The starting design was a 64-residue helical minibinder that lay against an SRPBCC domain-containing protein from Sphingobacteriaceae. All structures and effects on binding described here came from a prediction model, not from laboratory measurement.

Target sequence: MNRKKENFKTTLTLQAEEKKVYDGLTKSISEWWSEMFEGTAEQPGQTFTIRFGSQVFKTMLVEELLSGKKVVWRVIDALIDLPDLANKTEWINTHMIWDISGTANSTVLQLTHVGLNLDMECYHVCVAGWQSFLYSFEKFVTTGLGTPFRLSDTS

Starting design: MKIEELKKKIKEKMKSGSLKDAIKIAELFIELVEELKENGLEEEIEEYYSLLGRYMRKFLFGFV

Here is the predicted structure of the unmutated complex.
């Protein structure tokens, strides 16, 4: 049974090199997550913001980078402005730990989203979102073509 | 819950963008993925990730 305090964690095995996976989390975030990308994510201390139209955004501080091995983001600002969602800022102060390992052509990527747990109103929707965009990430690193959010995809 | 029942419930709820329906879709989707894996139907999972992504982009402004 999942406990209320258990953080969302998921593992992908990717037919791609560690460098390609690492670059996806530092240089190429807009290729798999959202084309509405501002900022930089290539050095500790940098910030970047992704948007999903005008009602949803997340701003991350890059806390740690170990080239080809680890990426840590802390959410320093966020808004999920859905009409029926009471707490629209639940992502603030959560953080994502990306751990990368593997061989020349097979990379294991683990995401731990610390603070994303069953206590959060948005938990299930956010987990589904991660599943959808991690599929986009896999397609990007394995084929060169992800499915990031595009403003033209909204109605 | 049978795989077919999960698919049917998901498709019905995907007709609206309400948060309540989106939360239920997410719960059903997680369960469906687990059922598909347990039954050796991993190829169908890709179809449902694509479907969920389109739903989220259209009704939930991408990522929630």
């Amino acid at each position: 049974m999942n406990r209320k305090k258990e953080n969302f964690k998921t593992t992908l095995t990717l037919q791609a090199e560690e460098k390609k996976v690492y670059d996806g989390l530092t240089k190429s975030i807009s290729e798999w997550w959202s084309e509405m990308f501002e900022g930089t994510a290539e050095q500790p201390g940098q910030t970047f913001t992704i948007r999903f139209g005008s009602q949803v955004f997340k701003t991350m501080l890059v806390e740690e980078l170990l080239s080809g091995k680890k990426v840590v983001w802390r959410v320093i600002d966020a808004l999920i402005d859905l009409p029926d969602l009471a707490n629209k800022t639940e992502w603030i102060n959560t953080h994502m730990i990306w751990d990368i390992s593997g061989t020349a052509n097979s990379t294991v990527l683990q995401l731990t989203h610390v603070g994303l747990n069953l206590d959060m109103e948005c938990y299930h929707v956010c987990v589904a979102g991660w599943q959808s965009f991690l599929y986009s990430f896999e397609k990007f690193v394995t084929t060169g073509l992800g499915t990031p959010f595009r403003l033209s995809d909204t109605s | 819950m049978k795989i077919e029942e999960l698919k049917k419930k998901i498709k019905e709820k995907m007709k609206s963008g309400s948060l309540k329906d989106a939360i239920k879709i997410a719960e059903l989707f997680i369960e469906l993925v687990e059922e598909l894996k347990e039954n050796g139907l991993e190829e169908e999972i890709e179809e449902y990730y694509s479907l969920l992504g389109r739903y989220m982009r259209k009704f939930l402004f991408g990522f929630v």

The binder's second and third helices rested on a target helix running from His124 to Tyr135. Ile23, Ala26, Glu27 and Ile30 of the binder covered its near end, while Glu46, Tyr49, Leu52 and Met56 covered the remainder. At the edges, binder Leu19 met the target loop around Asp84, and binder Arg57 reached the target's C-terminal tail.

The first round made Y49F+L52F in the third helix, where Tyr49 had touched target Gln131 and Tyr135, and Leu52 target Ala128. The predicted effect was positive, and this design became the parent, the base for further substitutions. Both phenylalanines kept those contacts, with Phe49 also reaching target Ser132. The binder shifted, letting the backbone of its Ala22 and Ile23 hydrogen-bond to target Asp84. Better seating may explain the gain, though neither substitution was tested alone.

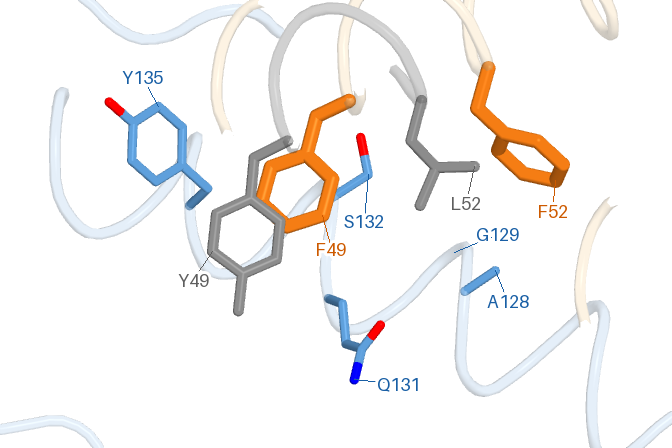
Y49F+L52F beside target Ala128, Gln131, Ser132 and Tyr135, with old side chains gray, new ones orange and target residues blue. Each close-up shows one of several predicted models, with close polar atoms joined by dashes; only those that persist from model to model count as bonds in the text.

E27K reversed the charge of a second-helix residue lying against target His124. Predicted affinity rose, and the substitution was kept. Lysine held the same contact, while binder Arg57 and Leu60 gained hydrogen bonds to the backbone of target Arg150 and Ser54, respectively. A positive charge may suit this edge better, although no new salt bridge appeared.

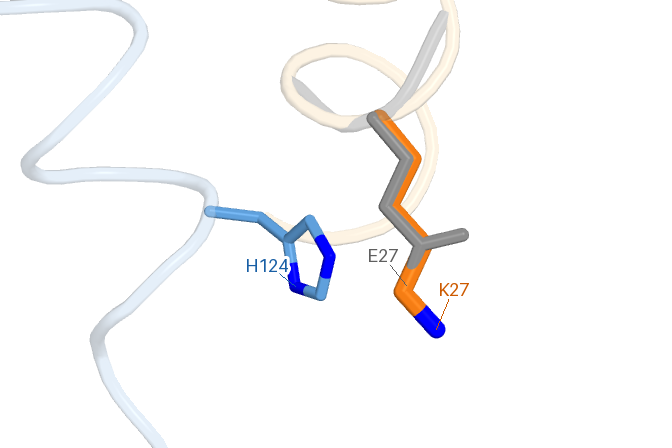
E27K beside target His124.

In the binder's terminal loop, F61L replaced a ring that touched target Gly53 and Phe149. It was predicted to be harmless but no improvement, so the parent stood. Leucine retained only Phe149, suggesting that a smaller hydrophobic group sufficed.

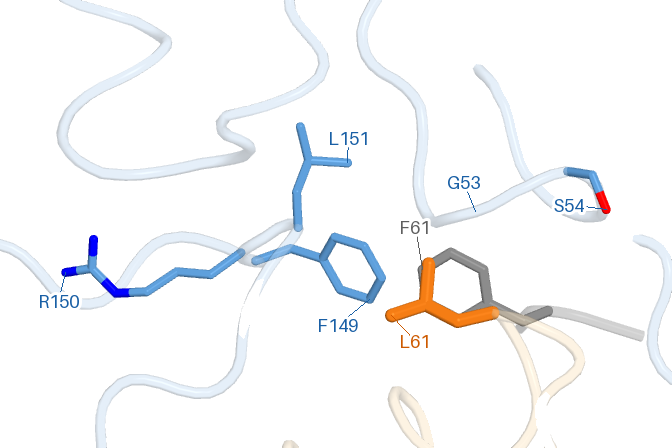
F61L near target Gly53 and Phe149.

A26G+F49Y altered both contacting helices. Ala26 had nestled against target His124 and Val125, and Phe49 against target Gln131, Ser132 and Tyr135. The calculation disfavored the pair. Tyrosine preserved the ring's contacts, whereas glycine only grazed the target. Losing a snug methyl group and some helix stability is a plausible cause, but the restored hydroxyl may also have mattered.

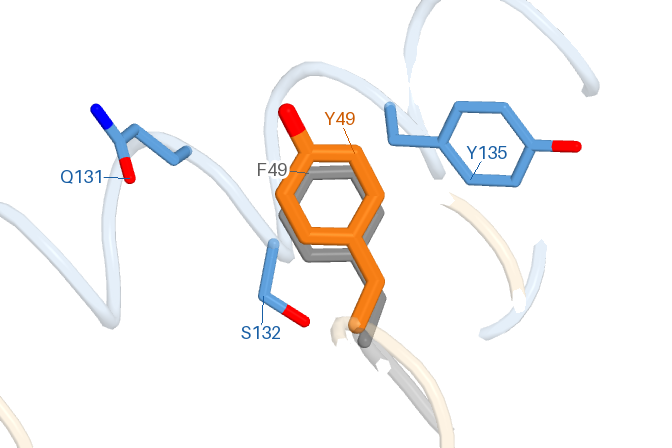
F49Y beside target Gln131, Ser132 and Tyr135.

Next came E46Y+F52I. Binder Glu46 had hydrogen-bonded to target Tyr135, and binder Phe52 had covered target Ala128. The result was a predicted loss. Tyr46 touched target Tyr135 and Thr147 without that bond, and Ile52 lost hold of Ala128. Either could be responsible, as could the accompanying loosening of binder Leu60.

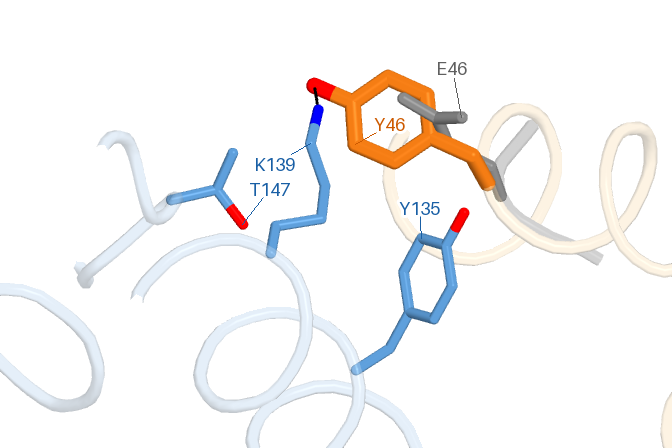
E46Y near target Tyr135, Lys139 and Thr147.

G53D added a side chain at a third-helix position with no persistent target contact. Predicted affinity fell, even though the aspartate hydrogen-bonded to target Ser132. Stripping water from a carboxylate between closely packed helices may have cost more than the bond returned.

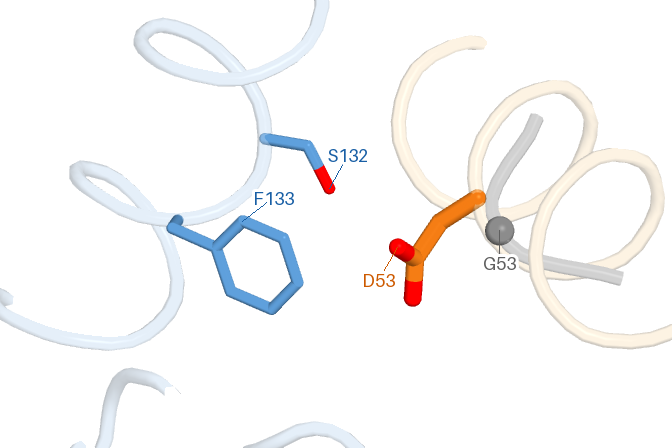
G53D near target Ser132 and Phe133.

R57I replaced the arginine that lay on target Phe149 and Asp153 and hydrogen-bonded to the backbone of target Arg150 and Leu151. The predicted effect was negative. Isoleucine touched target Phe149 and Thr154, but its side chain cannot donate hydrogen bonds, which probably weakened the hold on the tail.

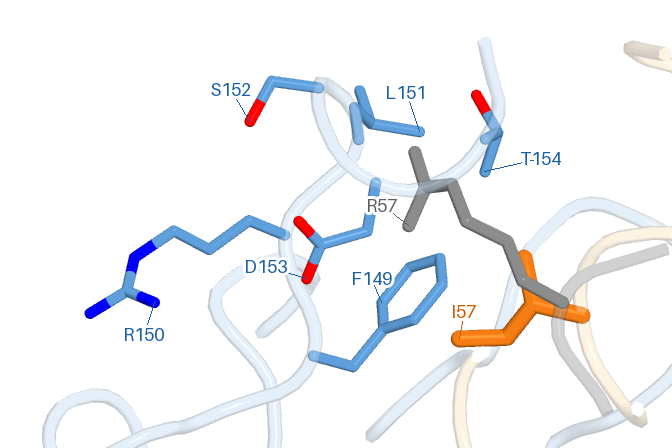
R57I beside target Phe149, Arg150, Leu151 and Asp153.

In K27P+F59Y, the outgoing lysine had contacted target His124, and the phenylalanine had brushed target Gln55 and Leu82. The combination was predicted to be harmful. Proline still met His124, while tyrosine found no lasting partner. Proline lacks the amide hydrogen a helix needs and is the likelier culprit, though the effects were not separated.

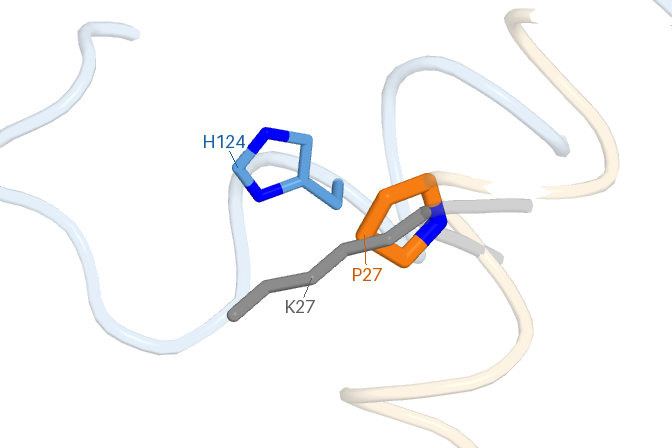
K27P beside target His124.

I23K put a charge where isoleucine had packed against target Asp84, Leu85 and Val125. Predicted affinity was essentially unchanged, and the parent was retained. Lysine maintained the packing, presumably through its long aliphatic stem, and added a salt bridge to target Glu121 and a hydrogen bond to the Asp84 backbone. Competition from water and small rearrangements elsewhere may have canceled their value.

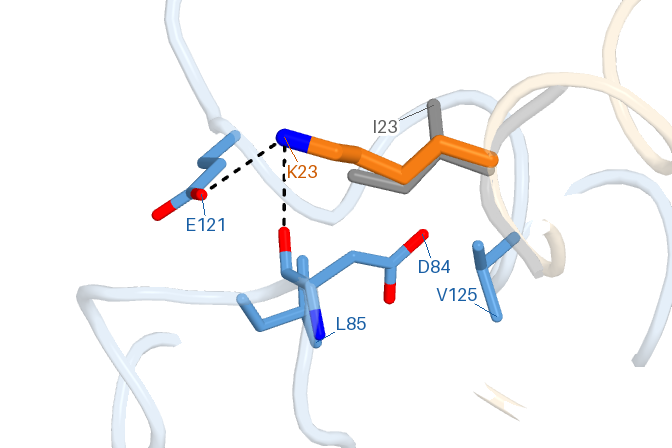
I23K among target Asp84, Leu85, Glu121 and Val125.

S18N+F63E changed two binder loop residues, neither in regular contact with the target. A predicted gain followed, making this the new parent. The replacements also stayed clear, but binder Phe59 now packed on target Leu82, and binder Phe61 on target Leu151. The benefit was presumably indirect, perhaps through loop conformation, and cannot be assigned to either substitution.

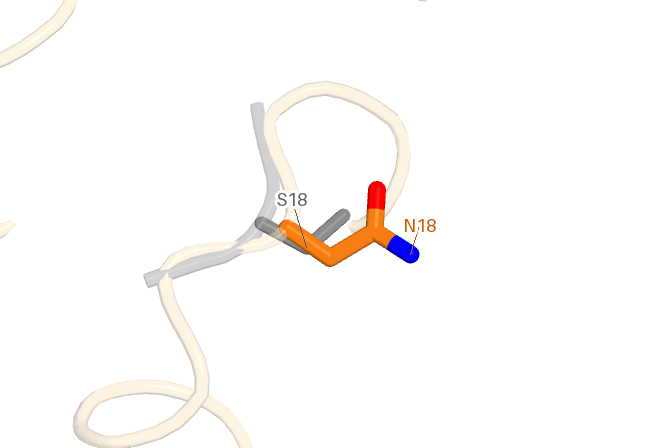
S18N, with no target residue close enough to be drawn.

A22R enlarged a second-helix residue whose backbone hydrogen-bonded to target Asp84. Predicted affinity fell sharply. Arginine packed against target Leu82, but the hydrogen bond disappeared, the binder shifted, and its Ile23, Met56 and Arg57 all lost packing contacts. The long side chain apparently did not fit so near the target loop.

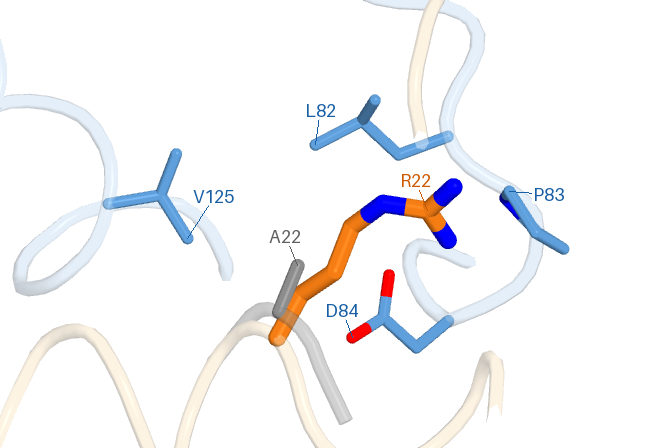
A22R near target Leu82, Pro83, Asp84 and Val125.

M56G+L60R replaced two hydrophobic residues. Met56 had touched target Leu82; Leu60 had packed on target Phe52, Val56 and Phe149, its backbone pairing with target Ser54 and Gln55. The pair was disfavored by the calculation. Glycine made no steady contact, and arginine, despite bonding to the target's Phe52 backbone, lost Phe149 and the backbone pairing. Reduced hydrophobic packing, a floppier third helix, or both could account for this.

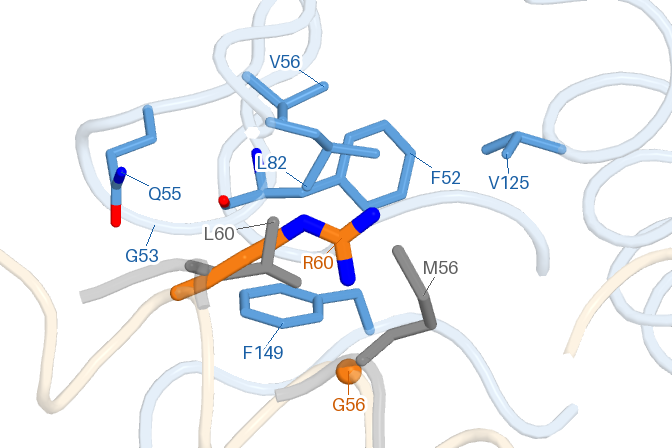
M56G+L60R near target Phe52, Val56, Leu82 and Phe149.

A22K returned to the alanine whose backbone bonded to target Asp84. The predicted effect was negative, though less so than with arginine. Lysine preserved the bond and touched target Leu82, but binder Met56 again lost its contact with that leucine. Both long, positive side chains thus seemed to intrude where alanine fitted.

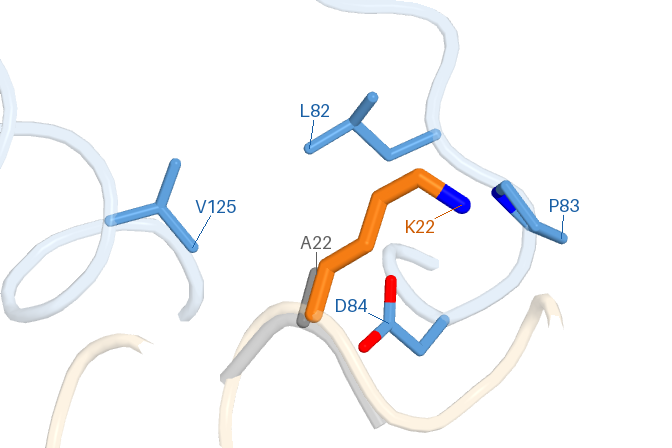
A22K near target Leu82, Pro83 and Asp84.

K20D reversed a binder loop charge that only skimmed target Pro83 and Asp84. The calculation was indifferent, and the substitution was not kept. Aspartate made the same glancing contacts, consistent with a position largely exposed to water.

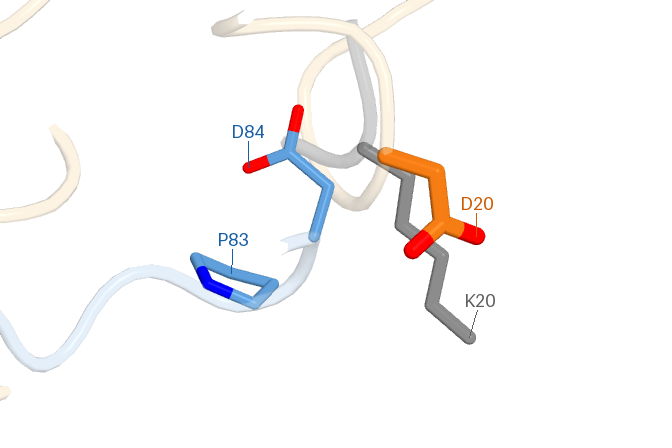
K20D near target Pro83 and Asp84.

F29Y+R57F altered a second-helix ring resting on target Ala128 and the arginine anchoring the target's tail, now also by a salt bridge to Asp153. A predicted loss resulted. Tyr29 added a hydrogen bond to target Ser132, while Phe57 touched target Phe149 and Asp153 without any of arginine's polar bonds. Their loss would agree with R57I, although tyrosine may have contributed.

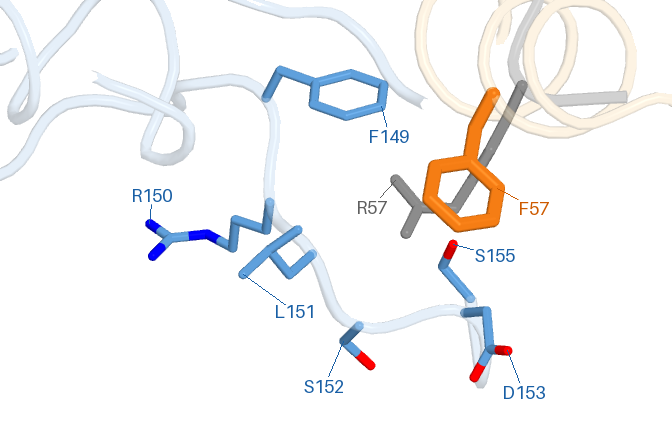
R57F beside target Phe149, Arg150, Leu151 and Asp153.

F29H+L60D introduced polar residues in place of the ring on target Ala128 and the leucine on target Phe52, Val56 and Phe149. The predicted effect was neutral, leaving the parent in place. Histidine kept Ala128, but aspartate touched only target Gly53 and lost the backbone pairing. The contacts do not explain this tolerance: either Leu60 mattered less than it appeared to, or histidine compensated.

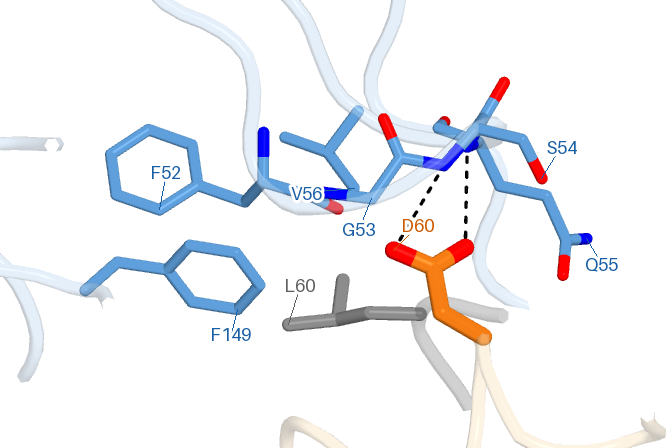
L60D near target Phe52, Gly53, Val56 and Phe149.

I45L exchanged isomers at a third-helix position that made no stable target contact. It was predicted to be helpful and was carried forward. Leucine made no contact either, so the interface offers no explanation; its greater helix propensity or a better fit within the binder may be responsible.

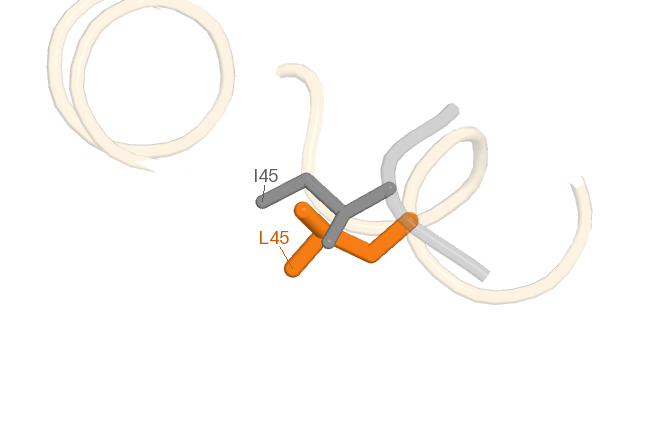
I45L, with no target residue near enough to be shown.

E46K+R57Q changed the glutamate against target Tyr135 and the arginine bonded to the backbone of target Arg150 and Leu151. The predicted loss was large. Lysine still touched Tyr135, while glutamine kept the Arg150 bond but lost target Leu151 and Asp153. A weaker tail anchor probably contributed, and Lys46 may also have been repelled by nearby target Lys139.

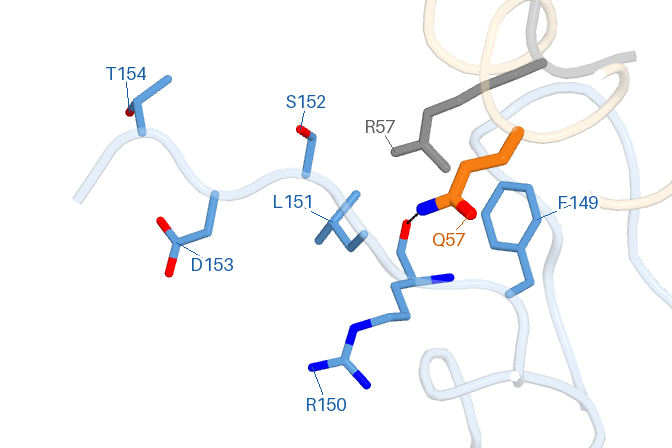
R57Q beside target Phe149, Arg150, Leu151 and Asp153.

F29L removed the aromatic ring that rested on target Ala128. The calculation favored it, and it was adopted. Leucine made only faint contact with Ala128, so added packing on the target was not the reason. A less bulky side chain may have let the helices settle more comfortably.

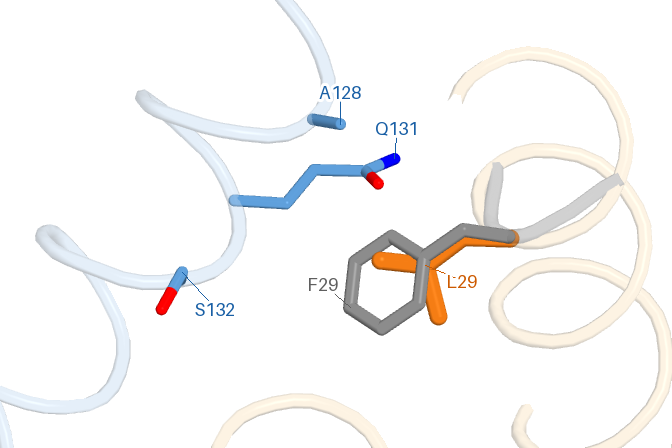
F29L near target Ala128, Gln131 and Ser132.

That design was the best overall, carrying S18N+E27K+F29L+I45L+Y49F+L52F+F63E. It had a confidently modeled interface and a large predicted gain over the start.

Final design: MKIEELKKKIKEKMKSGNLKDAIKIAKLLIELVEELKENGLEEELEEYFSLFGRYMRKFLFGEV

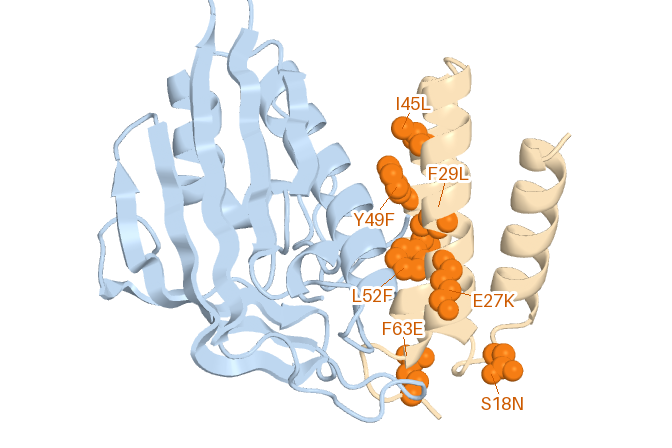
The final complex, with the target pale blue, the binder pale orange and side chains differing from the start as orange spheres.

The predictions favored a close, mostly hydrophobic fit along the target's His124–Tyr135 helix, made by binder Ala26, Ile30, Phe49 and Phe52, with Lys27 and Glu46 at its ends. On one flank, they favored a small residue at binder position 22, where the backbone of Ala22 and Ile23 bonded to target Asp84, and Met56 and Phe59 covered target Leu82. On the other, they favored arginine at binder position 57, which could both pack on target Phe149 and hydrogen-bond to the tail's backbone; every design lacking it fared worse. Leucine was preferred to phenylalanine at binder position 29 and to isoleucine at 45, while positions 20, 23 and 61 tolerated the alternatives tried.

The calculation disfavored long, positive side chains at binder position 22, aspartate in place of Gly53, and combinations that put glycine or proline into the contacting helices. An added hydrogen bond or salt bridge was no guarantee of a predicted gain.